The binder covers a surface of the Leviviricetes coat protein that is built mostly from β-strands, with a few loop residues alongside. Charged and polar side chains are interspersed there with small hydrophobic patches. The binder is a helical miniprotein of 91 residues.

The target sequence is: MLTDPQSITINGSAISLPRVSVGDLTATYQSADGSTAIRISHTASGRERSLVRLDQNKIGADPFLSTVSKTYLESIYLVIDRPLNGAGFTDTETSQAIAGFLAYCSVAGFADKVIGFQS

The starting binder sequence is: SEQLEAVYELLKELLKNYPEELEAIKKVYQAYKENSPAFSELLRQAQVLFMENIRGDDPEEYMNSPLKQRIMQEAFHFFNLVRLEFERRNQ

The two are predicted to dock like this:
């Protein structure tokens, strides 16, 4: 199991994420106000697949009905999809690829280009 | 409030085929109305239940379900409203 609580820093603010659910090959970590969660889940059926998902929500105004509030949801995923039993790629090779992919996504300006629909 | 009650009634309709989730929403709303000390735990449990059973772990399945997306949006709006009203009452 990962440590409890987990923590994620977004825009310089550390958010504590206590463990709120544990299942077979799954766990959910959620902030006290419910606005931020990380879910980690695994399956091994034909392939080894792992999901790491950041979920956020916030309350805000309806852009068309100024007196009406809405809640807006956003999710960001990492999915790791591998052959069973370490076939093809070693664990070290996969770990290095994960690190490289996340570093690539973290280059200054990259996220803004993707949000602006650049490919 | 009127907004909270409106979203609760909408959720009862949206969750007609999701009895476990509907029960969770009802328990949270009842705990709020009773000013129950169990409110915060029931709210947390309901949020987890929706993340596990409605949102799920298959991004493409979820992206192809407008109903589940609508349920998540309205459920978390209910959770936000009811939490804020409970907190305001108990300050």
């Amino acid at each position: 199991m990962l440590t409890d609580p987990q923590s994620i820093t977004i825009n310089g603010s550390a958010i504590s994420l206590p463990r709120v659910s544990v299942g077979d090959l799954t766990a959910t970590y959620q902030s006290a106000d419910g606005s931020t969660a990380i879910r980690i889940s695994h399956t091994a059926s034909g392939r080894e697949r792992s999901l790491v998902r950041l979920d956020q929500n916030k309350i805000g105004a309806d852009p068309f009905l100024s007196t009406v509030s809405k809640t807006y949801l956003e999710s960001i995923y990492l999915v790791i999809d591998r052959p069973l039993n370490g076939a093809g790629f070693t664990d070290t090779e996969t770990s290095q690829a994960i690190a490289g992919f996340l570093a690539y996504c973290s280059v200054a300006g990259f996220a803004d280009k993707v949000i602006g629909f650049q490919s | 409030s009127e907004q909270l009650e409106a979203v609760y009634e909408l959720l009862k309709e949206l969750l007609k085929n999701y009895p476990e989730e509907l029960e969770a929403i009802k328990k949270v709303y009842q705990a709020y109305k009773e000013n129950s000390p169990a409110f915060s735990e029931l709210l947390r449990q309901a949020q987890v239940l929706f993340m596990e059973n409605i949102r799920g772990d298959d991004p493409e399945e979820y992206m192809n379900s407008p109903l589940k997306q609508r349920i998540m949006q309205e459920a978390f709006h209910f959770f936000n409203l009811v939490r804020l009203e409970f907190e305001r009452r108990n300050q």

All complexes described here are models, and every binding outcome is a prediction drawn from them, not a measurement. Initially, the binder meets the target mainly through helix 3, the loop after it and helix 5, with single contacts from helices 1 and 4. Each design is made from, and compared with, the best one so far, called the reference.

The first design carries R55W in helix 3. The binder's R55 lies against the target's R53, placing two positive charges close together. Computed binding goes down. The tryptophan touches the target's R53, D55 and S75, while the binder's R83 loses its close packing with the target's D33. Removing a like charge is evidently not enough, perhaps because a large, rigid ring suits this polar spot poorly.

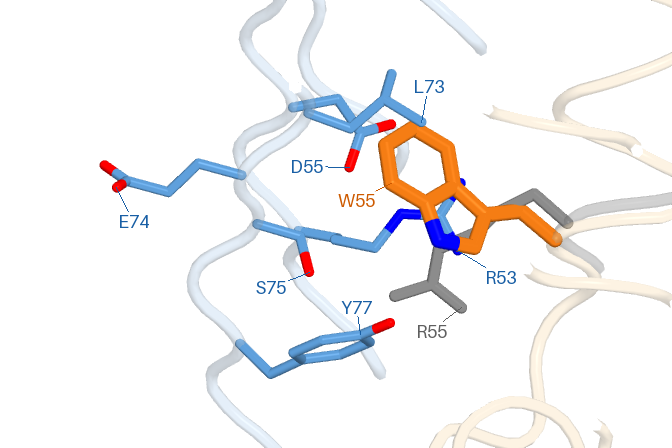
R55W beside the target's R53, D55, S75 and Y77, with the old side chain in gray, the new one in orange and target residues in blue. Here and below, any dashes link polar atoms that lie close in one sampled model; the text counts only contacts that most of the models share.

D57N alters the loop after helix 3. The binder's aspartate forms salt bridges with the target's R39 and R53, hydrogen-bonds to its S41, and rests against its R39 and L51. This design scores below the reference. Asparagine is left with only a hydrogen bond to R39. Since the two side chains are nearly the same size, the missing negative charge is the likely cause.

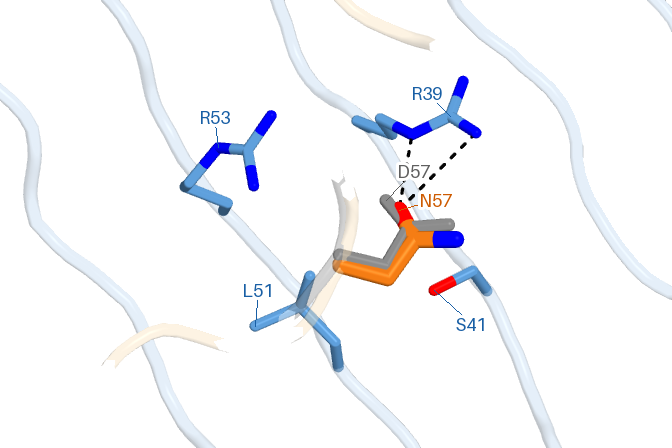
D57N among the target's R39, S41, L51 and R53.

In helix 5, N80Q lengthens an amide that hydrogen-bonds to the target's N57 and T71. The modelled interface deteriorates sharply, and the binder can no longer be placed with confidence. Glutamine offers the same polar group one carbon farther out, which suggests that these bonds depend on the exact reach of asparagine.

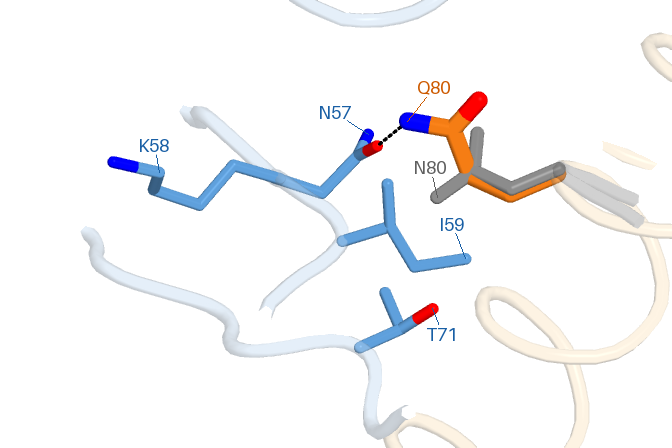
N80Q near the target's N57, I59 and T71.

Q47T/P59K/R83K changes three helices at once. The binder's Q47 hydrogen-bonds to the target's Q30, its P59 sits against the target's Y77, and its R83 touches the target's D33 and bonds to that residue's backbone. The combination is far inferior by the score and yields no reliable pose. A shorter polar side chain, the loss of a compact ring and the loss of a guanidinium group could each matter, but their effects cannot be separated.

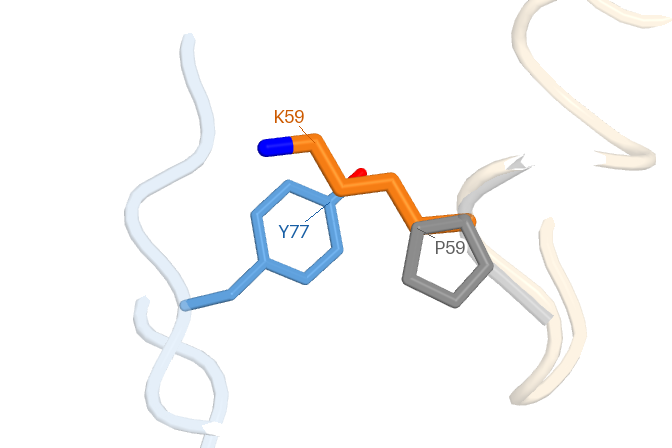
P59K next to the target's Y77, with the variant superimposed on the reference pose.

R83P replaces only the arginine that reaches the target's loop at D33. The substitution is predicted to diminish binding. Proline makes no lasting contact with the target. It cannot donate the hydrogen bond that arginine supplies, and it may also distort helix 5.

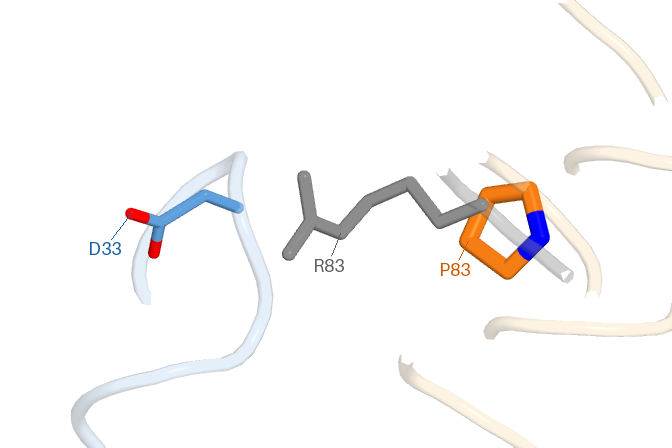
R83P and the target's D33.

The next design is R44Y/D57Q/M72R. In the reference, the binder's R44 leans on the target's V20, D57 pairs with the target's R39 and R53, and M72 only grazes the target's L73. Computed binding drops steeply, with no dependable placement of the binder. Neutralizing position 57 is a plausible contributor, given the result for D57N, although the other two substitutions may share the responsibility.

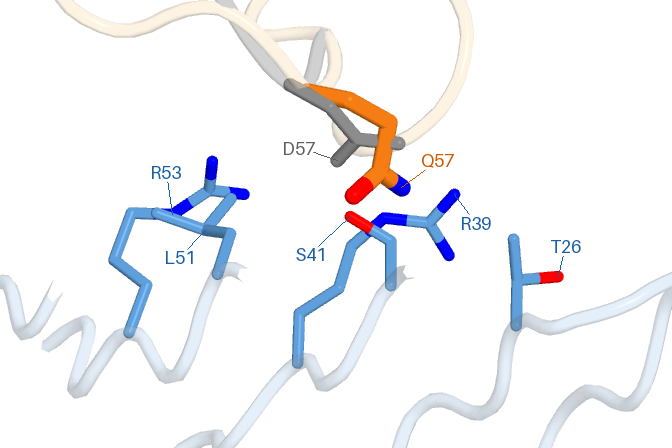
D57Q near the target's R39, S41, L51 and R53, with the variant overlaid on the reference pose.

N53D introduces a negative charge at a position in the binder's helix 3 that has no persistent contact with the target. The design scores about level with the reference and is not retained. The aspartate is likewise out of contact, which probably explains the indifference. Elsewhere, the binder's Q3 gains hydrogen bonds to the backbone of the target's T67 and S69, without evident benefit.

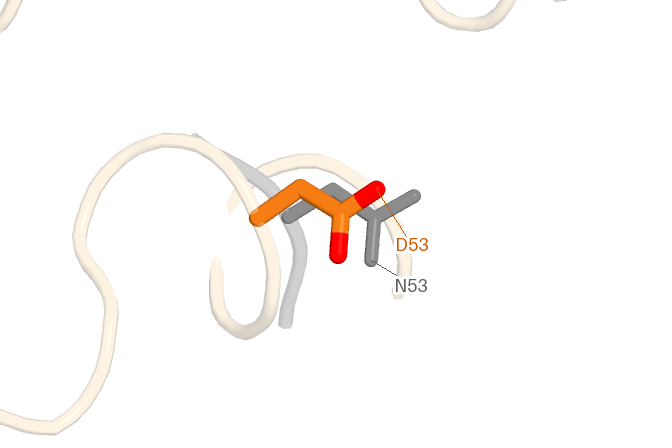
N53D, with no target residue near enough to be drawn.

Q3Y/M51W/D57W installs three aromatic side chains. They replace the binder's Q3, which hydrogen-bonds to the target's S69, M51, which lies on the target's A37, and D57, the partner of the two target arginines. The result scores far below the reference, and its pose is uncertain. The charge at position 57 is again absent and the rings may crowd the strands, but no single substitution can be blamed.

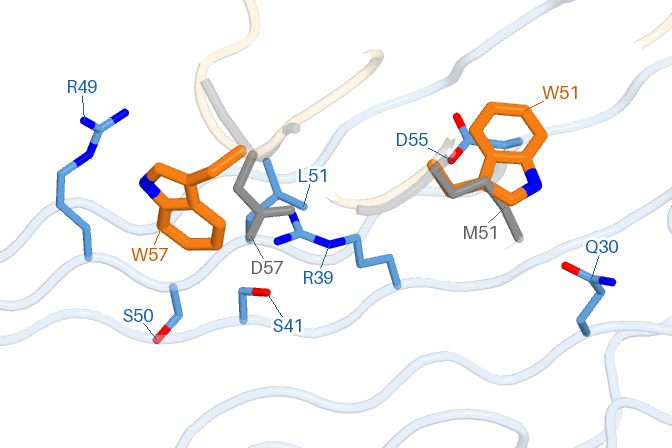
D57W and M51W, with target residues including Q30, R39, S41, L51 and D55.

D57E keeps the charge that engages the target's R39 and R53 but extends the side chain by one methylene group. It is predicted to diminish binding greatly, and no trustworthy pose emerges. Charge alone therefore seems insufficient. Taken with D57N, the result suggests that the site needs a carboxylate held at the distance aspartate provides.

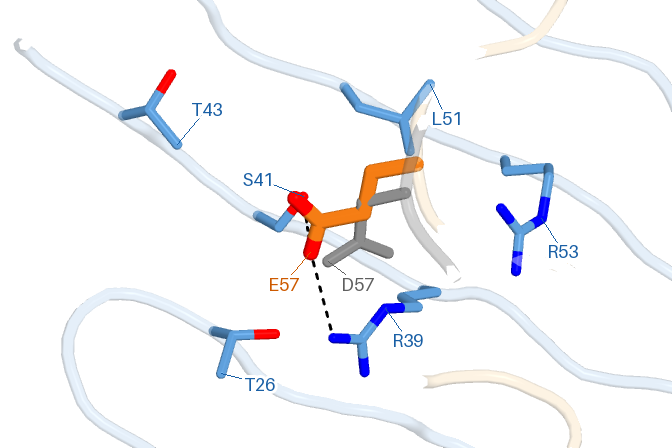
D57E among the target's R39, S41, L51 and R53.

M51R puts a charged side chain in place of the helix 3 methionine, whose only contact is with the target's A37. The modelled interface improves, and this design becomes the reference. Arginine keeps the contact with A37 and adds a salt bridge to the target's D55, along with hydrogen bonds to the target's Q30 and the backbone of its G34. The binder's E52 also gains a hydrogen bond to the target's T28, and the binder's D57 packs closely with the target's S41. Arginine probably suits the position because its aliphatic stem stands in for methionine while its tip reaches polar groups that methionine leaves unused.

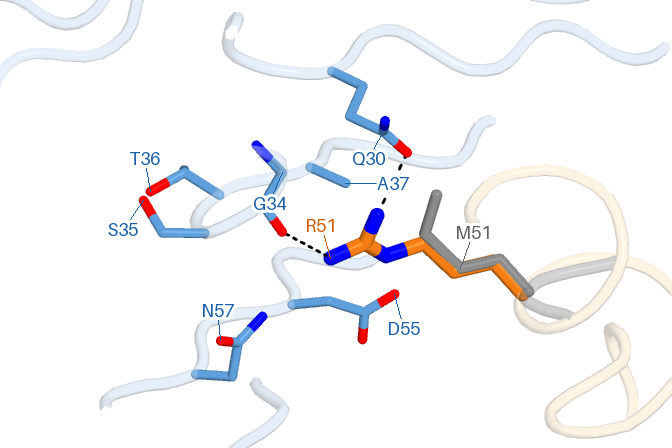
M51R with the target's Q30, G34, A37 and D55.

On this background comes E52R/R55Y/N80F. The binder's E52 forms a salt bridge with the target's R39 and hydrogen bonds with its S21 and T28; the binder's R55 adjoins the target's R53; and N80 bonds to the target's N57 and T71. Computed binding goes down by a wide margin, and the model settles on no convincing arrangement. Reversing the charge beside R39 and removing the amide at position 80 both look costly, though this design isolates neither.

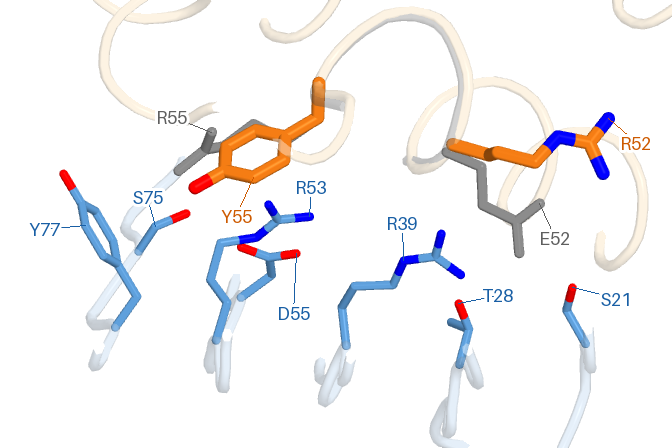
R55Y and E52R near the target's S21, T28, R39 and R53, with the variant superimposed on the reference pose.

R83Y returns to the binder arginine that touches the target's D33 and bonds to its backbone. The design is inferior by the score. Tyrosine, like proline, fails to hold any contact with the target. Because tyrosine is readily accommodated in a helix, the shared loss of the D33 contact is the simpler explanation for both results.

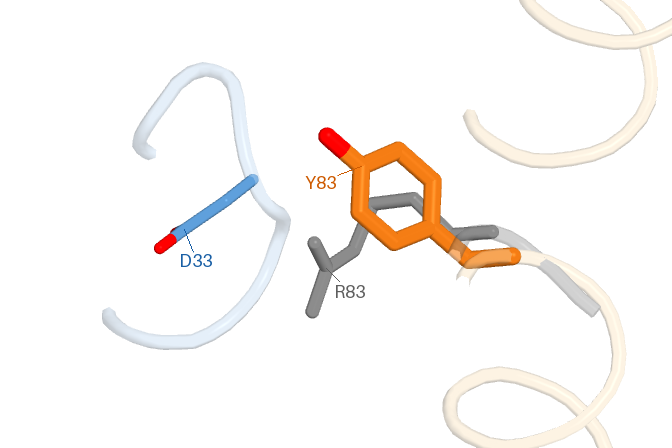
R83Y and the target's D33.

R55K exchanges one basic residue for another where the binder's arginine lies against the like-charged R53 of the target. This design scores above the reference and replaces it, so R55K is carried forward with M51R. Lysine still touches R53 but also hydrogen-bonds to the target's S75 and Y77, and the backbone of the binder's R51 gains a hydrogen bond to R53. The slim, flexible side chain apparently directs its charge away from R53 and toward the two hydroxyl groups, a fit that neither arginine nor tryptophan achieves.

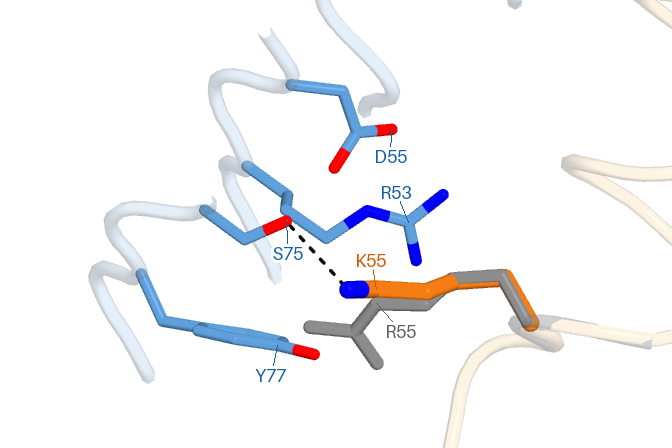
R55K among the target's R53, D55, S75 and Y77.

E2K/R44Q/E87K involves only one interface residue. The binder's R44 rests on the target's V20 and at this stage also bonds to its backbone, whereas E2 and E87 have no regular partners on the target. Computed binding goes up, and all three substitutions enter the reference. Glutamine stays against V20 without the backbone bond, and neither lysine makes a stable contact. The contacts do not explain the gain, which cannot be assigned to any one substitution.

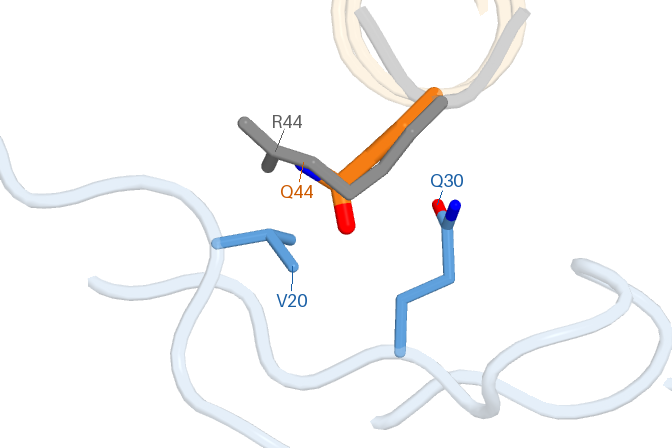
R44Q beside the target's V20 and Q30.

D57S shortens and neutralizes the loop aspartate, which in the current reference touches the target's R39 and L51 and forms a salt bridge with R39. The modelled interface deteriorates severely, leaving the binder's position in doubt. Serine can form hydrogen bonds but cannot balance the arginine's charge, in keeping with the apparent need for both the charge and the length of aspartate.

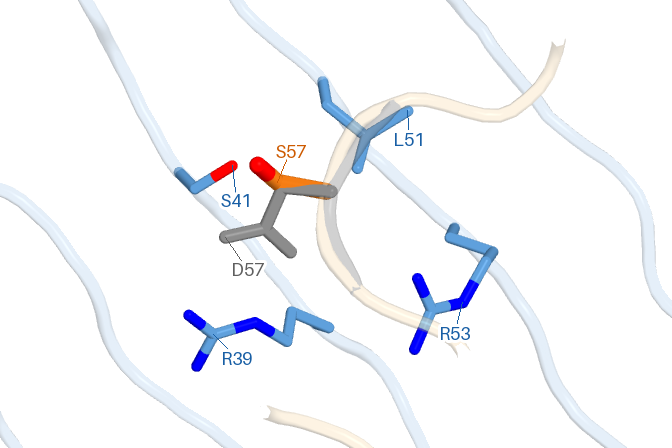
D57S near the target's R39, S41, L51 and R53, with the variant overlaid on the reference pose.

F76M substitutes a flexible hydrophobic side chain for the helix 5 ring that lies on the target's L73. The design scores below the reference. Methionine still reaches L73, but the binder's neighboring H77 loses a hydrogen bond to the backbone of the target's T71. The rigid ring may seat this part of the helix more firmly.

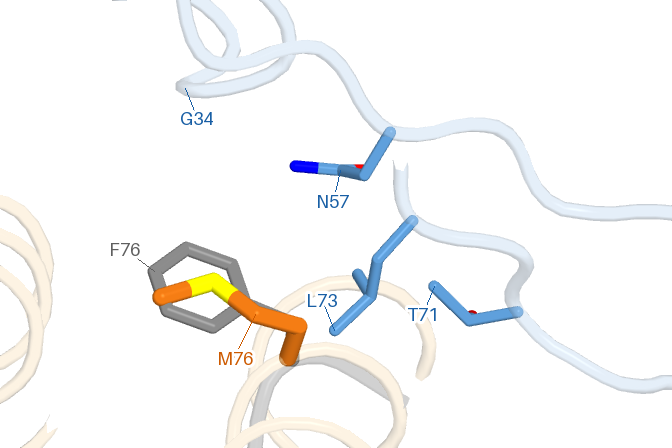
F76M with the target's N57, T71 and L73.

The best design overall is thus E2K/R44Q/M51R/R55K/E87K. It scores far above the starting binder, and its interface is modelled with confidence.

Its sequence is: SKQLEAVYELLKELLKNYPEELEAIKKVYQAYKENSPAFSELLQQAQVLFRENIKGDDPEEYMNSPLKQRIMQEAFHFFNLVRLEFKRRNQ

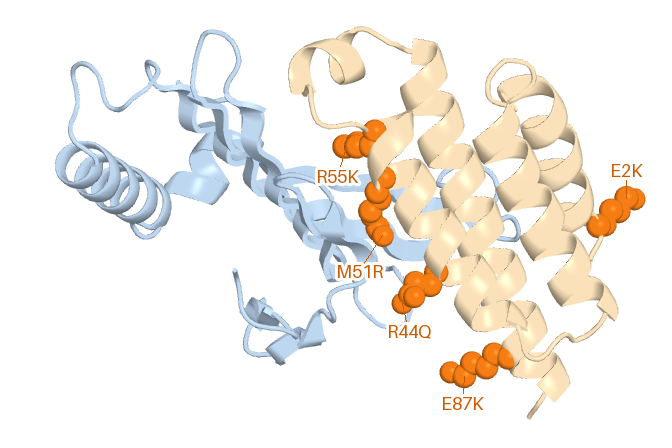
The final complex, with the target in pale blue, the binder in pale orange and the side chains that differ from the start as orange spheres.

The predictions favor a binder that answers this surface with polar side chains of matching charge and reach. The clearest preferences are for aspartate at binder position 57, facing the target's R39, and asparagine at 80, bridging the target's N57 and T71. Arginine is favored at 51, where it crosses the target's A37 and reaches its Q30, G34 and D55, and at 83, beside the target's D33. Position 55 does best with lysine, which bonds to the target's S75 in the final model, and position 76 prefers phenylalanine to methionine against the target's L73.

Other contacts persist but are never varied alone: the binder's E52 with the target's S21, T28 and R39, Q47 with the target's Q30, P59 with the target's Y77, and H77 with the target's I59 and S69 to T71. The binder's Q44 and V48 cover the target's V20. What the models disfavor is neutralizing position 57, lengthening 57 or 80 by even one carbon, giving up the loop contact at 83, and placing bulky aromatic rings at polar positions such as 55.